Mutations in a minibinder against a DUF4355 domain-containing protein

The target is the DUF4355 domain-containing protein of Pediococcus pentosaceus.

Target sequence: MILKRELKQKEQEWLEKGEKRASMNASEKAQADLEEQRQALKEQQDRLQEKLDEADRKDALAATKTVLTDKHIPAEFAEFISDVKEDVRNNNLDKFTNLFNKAVQEAVEKKVTGNQSPQNGGQFTTITKFGQLKLNQPLILYWNKF

Starting binder: SRERARRKFERAEALMEKAPNGDQQVELLAEFVPDLGPEGEVPPFSPEMRRAFRQMTPAQLMIFLRVYAELRQ

A model of the two together, with the target as the first chain:
Amino acid sequence: MILKRELKQKEQEWLEKGEKRASMNASEKAQADLEEQRQALKEQQDRLQEKLDEADRKDALAATKTVLTDKHIPAEFAEFISDVKEDVRNNNLDKFTNLFNKAVQEAVEKKVTGNQSPQNGGQFTTITKFGQLKLNQPLILYWNKF
Amino acid sequence: SRERARRKFERAEALMEKAPNGDQQVELLAEFVPDLGPEGEVPPFSPEMRRAFRQMTPAQLMIFLRVYAELRQ
């Protein structure tokens, strides 16, 4: 139930609006109506632009995930690679891909050489697994072994 | 400075291997990401990225840190 005071305030506001419009001449009313229509159009344009920007971001993210998947790189990294500008996105992808491949290869080499120093027992199996990296296997297979 | 960066990565690796679970690994990752980037604001990891980091091993997380540090240079 609306409070009696609040209803009376709403009635007062409506009366004041009616008095303002009643005192305006026809030219002033037409001008006010045009400004209201212009503002409404502006707001609709802003909402449409927001939807277009969101669609562009989603498209860029999807394109980034597709390239990463094709290169056998975890698609979860797409979020900090993606950019709505295709030239920036492609540069980020090239740079990230090279850095990722280098980092994975260095991690494999560290396990083969540094962690595989001569010890009695059991280490040949690990060397065999990473030694196959040079056989053109996808880097995702080595990533999953870490 | 090159030696300083090496010590930072060695410390990060030791802490990641000692973390008791994936939630602690994500917290450690968030601490080291500000050290490698501009001061003041940590980029929030999305829920999708946090789930992925939580399931990564310490070795996988160290690969990410090395890539991120070089990407920011």

All structures and outcomes here were predicted by a model rather than measured, and real binding may differ.

Round 1. The binder's proline 44, a loop residue with no steady target contact, was mutated to lysine. The design ranked about level with its parent, the best design so far, which was kept. Lys44 made no lasting contact either, so its charge apparently had no partner.

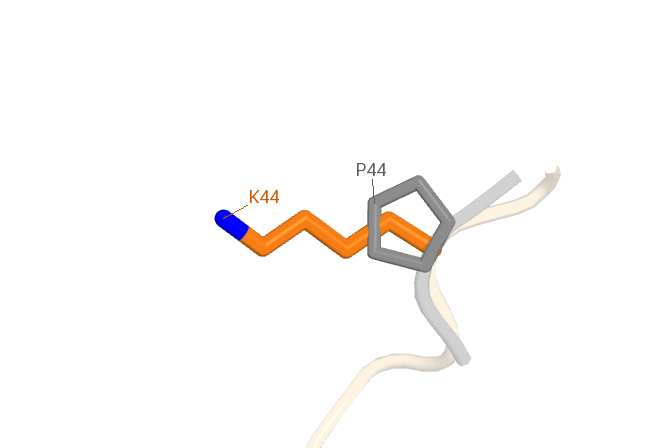
Proline 44 to lysine, with the old side chain gray and the new one orange; target residues, blue in close-ups, are too distant to appear. Throughout, dashed lines are the polar contacts of just the one model drawn; only those that persist from model to model count as bonds in the text.

Round 2. Proline 44 to lysine was paired with lysine 18 to alanine in helix 1. Neither original residue had a steady hold on the target. Predicted binding was essentially unchanged, and the parent stayed. Both replacements also remained clear of the interface, which probably explains their indifference.

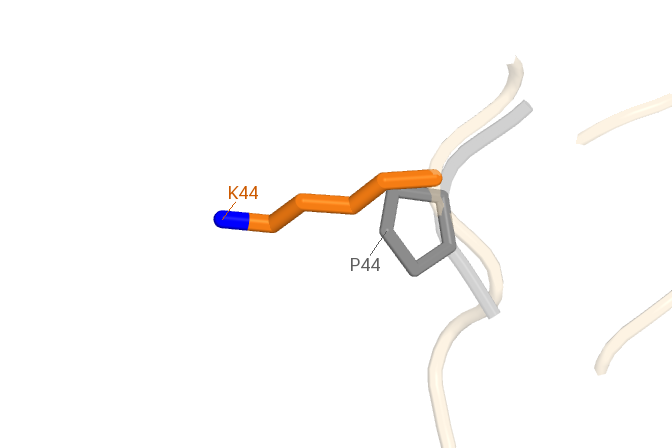
Proline 44 to lysine, with no target residue nearby.

Round 3. Glutamate 13 went to methionine and glutamate 48 to valine. They had formed salt bridges with the target's Lys110 and Lys65, respectively. The result was a poorer predicted binder and was dropped. Neither uncharged replacement found a steady contact, so losing one or both charge pairs was the likely cost.

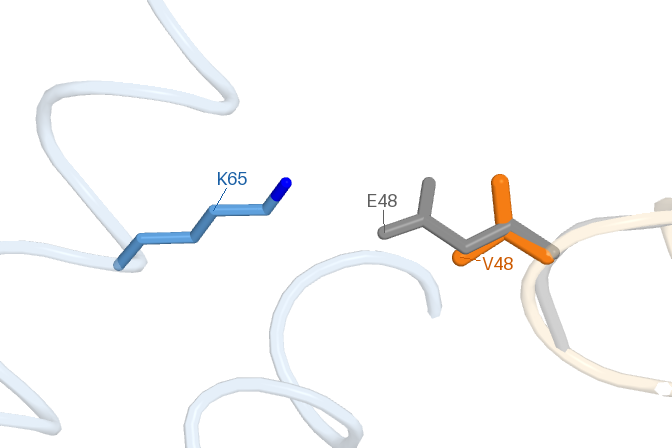
Glutamate 48 to valine, beside the target's Lys65.

Round 4. Glutamate 13 to glutamine was combined with isoleucine 63 to alanine. Glu13 had paired with the target's Lys110, while Ile63, in helix 4, had rested against its Ala107, Trp143 and Phe146. This design ranked far worse and was discarded. The model could not place it reliably. Removing a charge and most of a hydrophobic side chain could each have contributed.

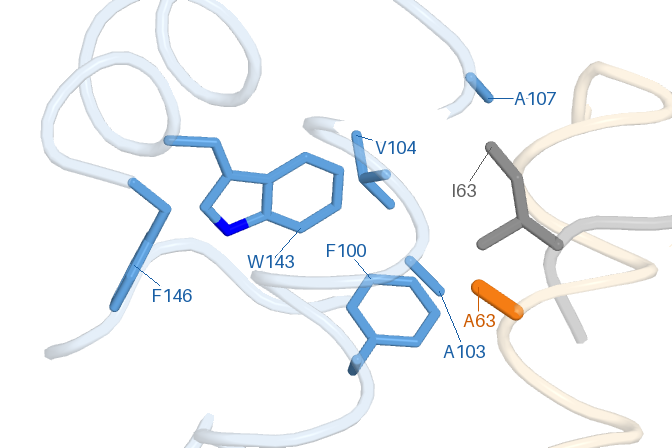
Isoleucine 63 to alanine, near the target's Ala107, Trp143 and Phe146.

Round 5. Isoleucine 63 became leucine and phenylalanine 64 became methionine. The former had touched the target's Ala107, Trp143 and Phe146, the latter its Phe77 and Phe80. The modelled interaction got weaker, so the parent was retained. No dependable binding arrangement emerged. Both replacements were hydrophobic, suggesting that side-chain shape mattered at one or both positions.

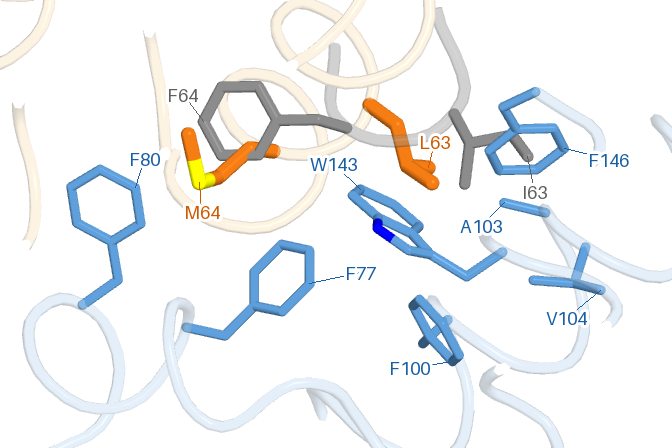
Isoleucine 63 to leucine and phenylalanine 64 to methionine, near the target's Phe77, Phe80, Trp143 and Phe146.

Round 6. Phenylalanine 9 in helix 1 was changed to leucine, and phenylalanine 45 in a loop to methionine. Neither ring had consistently touched the target. The design was a better predicted binder and became the parent. Leu9 and Met45 made no steady target contacts either, leaving the gain unexplained, though the binder's own packing may have changed.

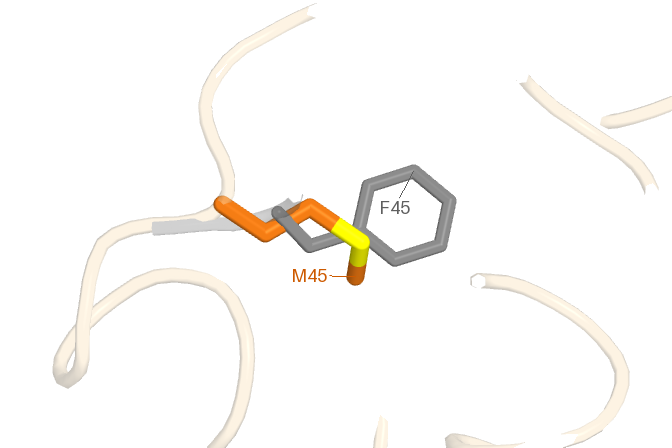
Phenylalanine 45 to methionine, with no target residue close enough to show.

Round 7. Proline 44 to lysine was tried on the new parent, where the proline grazed the target's Glu79 and Phe80. The ranking hardly moved, and the mutation was not kept. Lys44 only brushed Glu79, forming no salt bridge, and the binder's Ile63 lost the target's Ala107. Mere proximity to an opposite charge seemed insufficient.

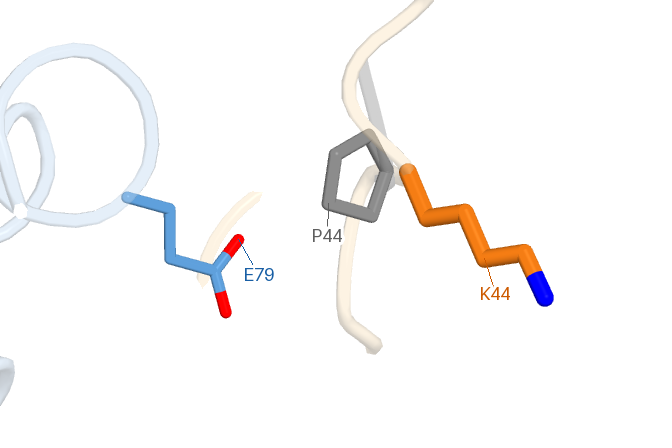
Proline 44 to lysine, near the target's Glu79.

Round 8. Methionine 49 was mutated to glutamine and glutamine 60 to tyrosine. Met49 had lain against the target's Glu79 and Phe80. Gln60 had touched its Trp143 and Phe146 and hydrogen-bonded to the Trp143 backbone. The pair was expected to hurt binding and was rejected. Gln49 added a hydrogen bond to the Glu79 backbone, while Tyr60 reached the target's Pro74, Phe77, Phe100, Ile140 and Trp143, bonding to the Ile140 backbone. However, the binder shifted, losing hydrogen bonds from its Ser46 to Glu79 and its Thr57 to the Phe146 backbone. The new contacts apparently did not compensate.

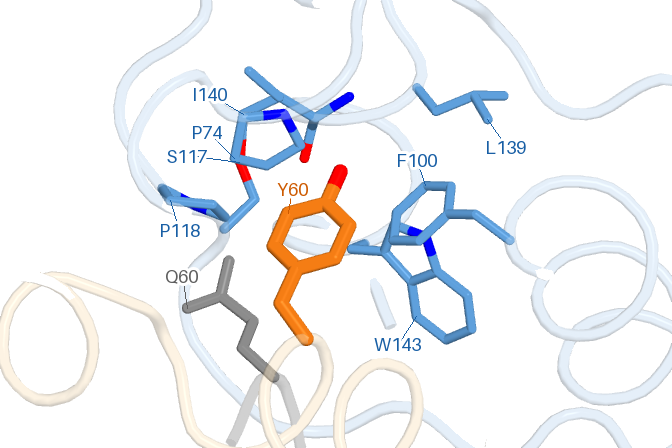
Glutamine 60 to tyrosine, near the target's Pro74, Phe100, Ile140 and Trp143.

Round 9. Valine 33 went to isoleucine and valine 67 to leucine. Val33 had skimmed the target's Phe80, and Val67 had sat against its Phe96 and Leu99. The design ranked worse and was set aside. Ile33 settled onto Phe80, and Leu67 additionally reached the target's Phe77, Phe100 and Ala103. Meanwhile, the binder's Met56 traded Phe77 for Glu76, and its Ile63 left Ala107. The extra bulk may have displaced neighboring contacts.

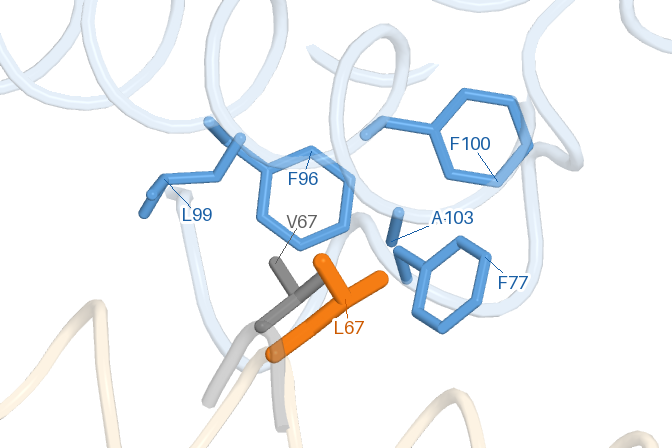
Valine 67 to leucine, among the target's Phe77, Phe96, Leu99, Phe100 and Ala103.

Round 10. Phenylalanine 64, which touched the target's Phe77 and Phe80, became valine, and valine 67, against its Phe96 and Leu99, became isoleucine. A weaker binder was predicted, and the parent stood. Val64 kept the same partners and Ile67 added the target's Phe100 and Ala103. The binder's Met56 lost Phe77, although its Glu13 gained a salt bridge with Lys110. Losing the aromatic ring or crowding position 67 may have outweighed the gains.

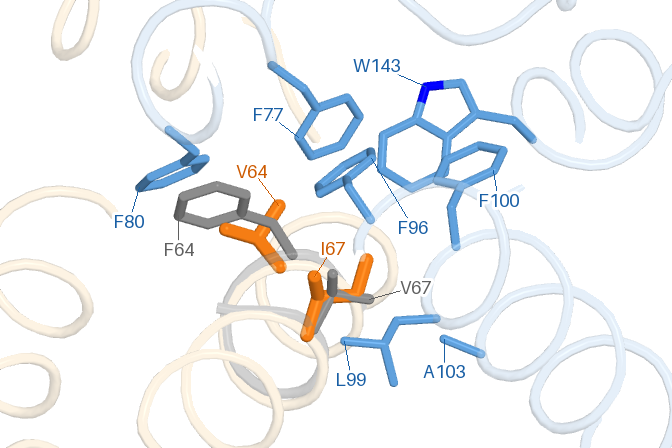
Phenylalanine 64 to valine and valine 67 to isoleucine, facing the target's Phe77, Phe80, Phe96 and Leu99.

Round 11. Phenylalanine 53 to tryptophan accompanied isoleucine 63 to valine. Phe53 had met the target's Phe77 and Phe80, and Ile63 its Ala107, Trp143 and Phe146. The modelled interaction weakened, and neither mutation was carried forward. Trp53 held only Phe80, while Val63 touched Ala103 and Trp143. Each had let go of a target phenylalanine, a plausible source of the decline.

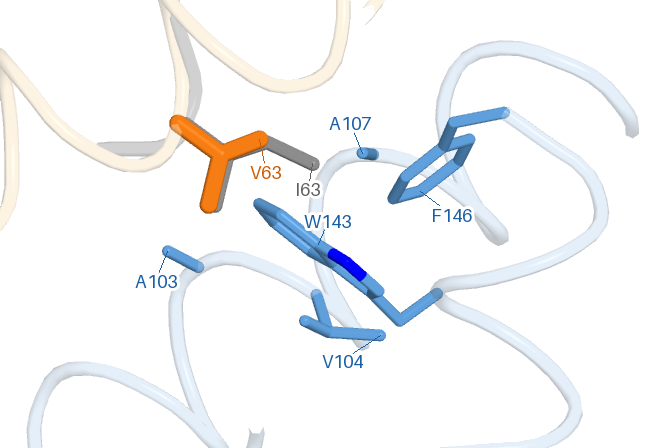
Isoleucine 63 to valine, near the target's Ala103, Trp143 and Phe146.

Round 12. Alanine 59 was changed to glutamate and leucine 71 to methionine. Ala59 had touched the target's Phe146, and Leu71 its Lys95 and Phe96. Expected to be a stronger binder, this design became the parent. Both positions kept their partners, and Glu59 added a salt bridge with the target's Lys111. The binder's Ser46 gained a backbone hydrogen bond to Glu79 and its Phe64 reached Phe96, though its Ile63 lost Ala107. The charge pair was a plausible contributor, but neither mutation was tested alone.

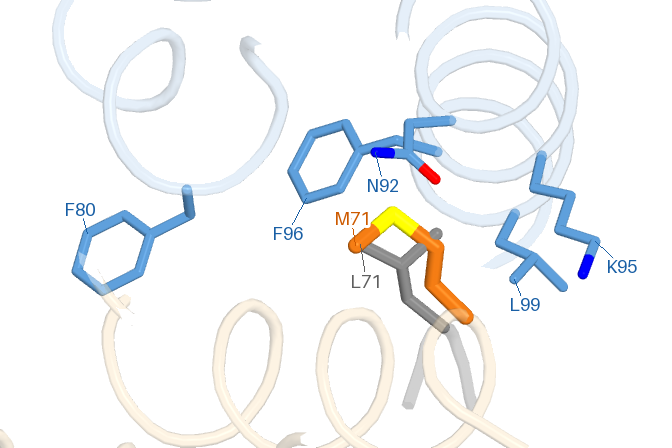
Leucine 71 to methionine, near the target's Asn92, Lys95 and Phe96.

Round 13. Leucine 15 went to glutamate and serine 46 to threonine. Leu15 had no steady target contact, whereas Ser46 hydrogen-bonded to the target's Glu79 through both backbone and side chain. The design was a poorer predicted binder and was dropped. Glu15 stayed off the interface, Thr46 scarcely reached Glu79, and the binder's Glu48 came close to that like charge. The binder's Val33 and Phe53 also lost Phe80 and Phe77, respectively. Exchanging hydrogen bonds for repulsion probably contributed.

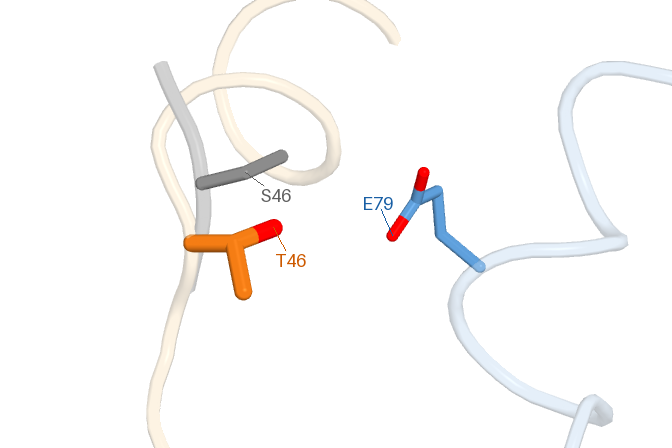
Serine 46 to threonine beside the target's Glu79, with the old binder overlaid on the new pose.

Round 14. Methionine 49 in helix 3, lying against the target's Glu79 and Phe80, was mutated to valine. This single mutation was expected to help, and the design became the parent. Val49 kept both partners, and the binder's Met45 now rested on Phe80. The shorter side chain may have made room for that loop to close in.

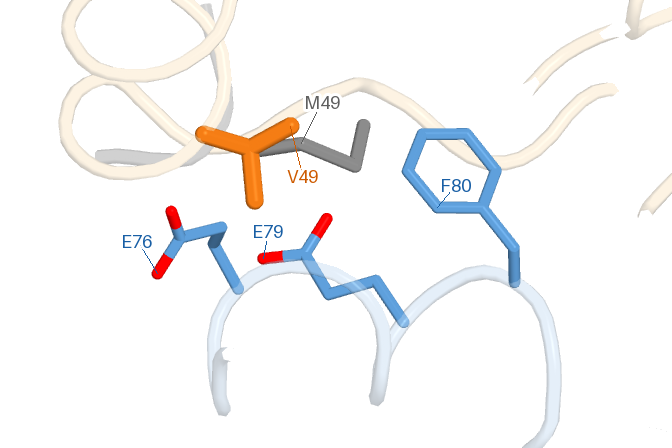
Methionine 49 to valine, near the target's Glu76, Glu79 and Phe80.

Round 15. Glycine 37, a loop residue without steady target contact, became leucine. Predicted binding stayed about the same, as did the parent. Leu37 found no partner. The binder's Pro44 settled against the target's Glu79 and Phe80, but its Met45 left Phe80 and its Glu48 approached Glu79, so gains and losses may have cancelled.

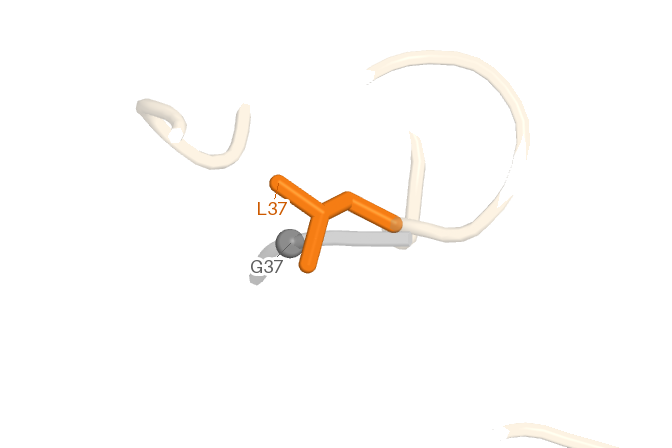
Glycine 37 to leucine, with no target residue in range.

Round 16. Tyrosine 68 was changed to methionine, along with glutamine 73 to methionine. Tyr68 had leaned on the target's Phe80, while Gln73 had no steady partner. The pair ranked worse and was not kept. Met68 touched the target's Phe80 and Phe96, Met73 remained free, and the binder's Pro43 replaced Met45 against Phe80. A flexible chain may have covered Phe80 less well than a ring.

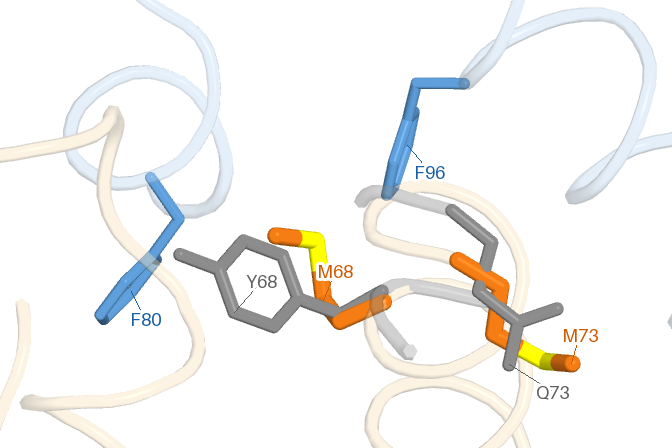
Tyrosine 68 and glutamine 73, each mutated to methionine, with the target's Phe80 and Phe96.

Round 17. Isoleucine 63 to valine was combined with glutamate 70 to tryptophan. Ile63 had contacted the target's Trp143 and Phe146, and Glu70 its Leu99. The design was expected to bind more weakly, and the parent remained. Trp70 gained no new partner, and Val63 again touched Ala103 and Trp143 but not Phe146. The binder's Thr57 and Glu59 also stopped packing against Phe146, suggesting that this end of the interface had loosened.

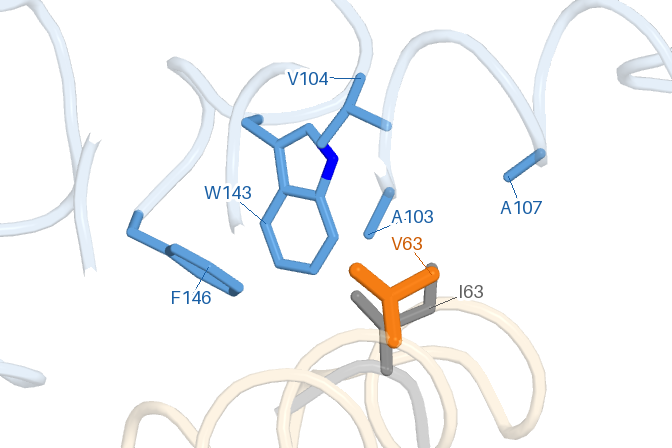
Isoleucine 63 to valine, with the target's Ala103, Trp143 and Phe146.

Round 18. Valine 33 went to tyrosine and valine 67 to phenylalanine. Val33 had rested on the target's Phe80, and Val67 on its Phe96, Leu99 and Phe100. The design ranked far worse and was rejected. Its placement on the target was too uncertain to read contacts from. One or both rings probably overfilled space that suited valine.

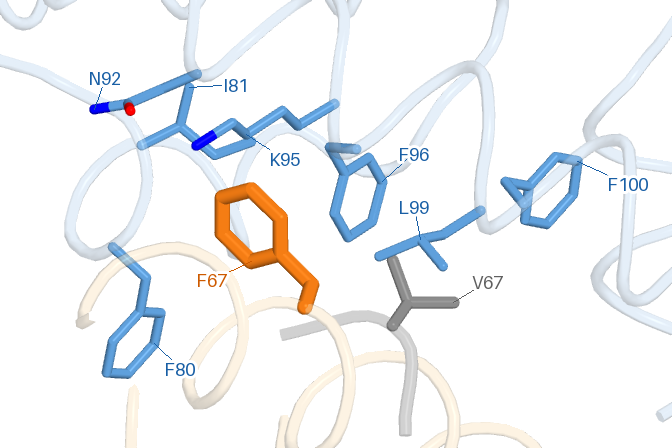
Valine 67 to phenylalanine, near the target's Phe80, Phe96, Leu99 and Phe100.

The best design came from round 14 and carried Leu9, Met45, Val49, Glu59 and Met71. It ranked far better than the start, with a confidently predicted interface.

Final binder: SRERARRKLERAEALMEKAPNGDQQVELLAEFVPDLGPEGEVPPMSPEVRRAFRQMTPEQLMIFLRVYAEMRQ

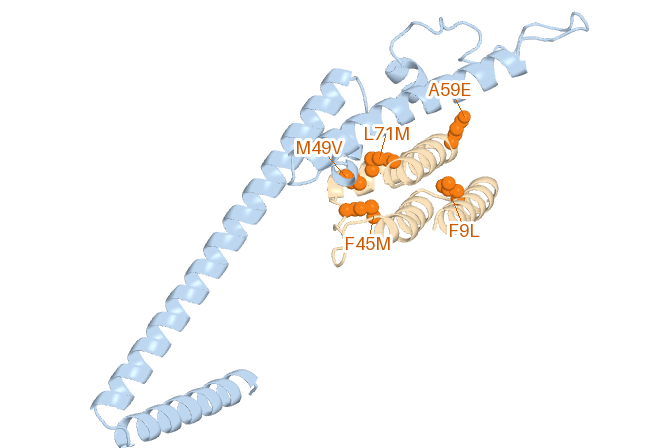
The final complex, with the target pale blue, the binder pale orange and the mutated side chains as orange spheres.

The predictions favored closely fitted hydrophobic cover for the target's Phe77, Phe80, Phe96, Leu99 and Phe100. The binder supplied it with rings at Phe53, Phe64 and Tyr68, compact valines at 33, 49 and 67, and methionines at 45, 56 and 71. Its Ile63 suited the target's Trp143 and Phe146. Around this core, the preferred design had hydrogen bonds from binder Ser46 to target Glu79 and from binder Thr57 and Gln60 to the backbones of target Phe146 and Trp143, plus a salt bridge from binder Glu59 to target Lys111.

The predictions argued against enlarging the binder's Val33 or Val67, replacing Ile63 or Phe64, disturbing the hydrogen bonds at positions 46 and 60, or removing the charges at 13 and 48. These cautions all came from paired mutations, so individual blame remained uncertain. Only methionine 49 to valine was shown to improve the prediction by itself, and reaching more target residues often went with a worse ranking.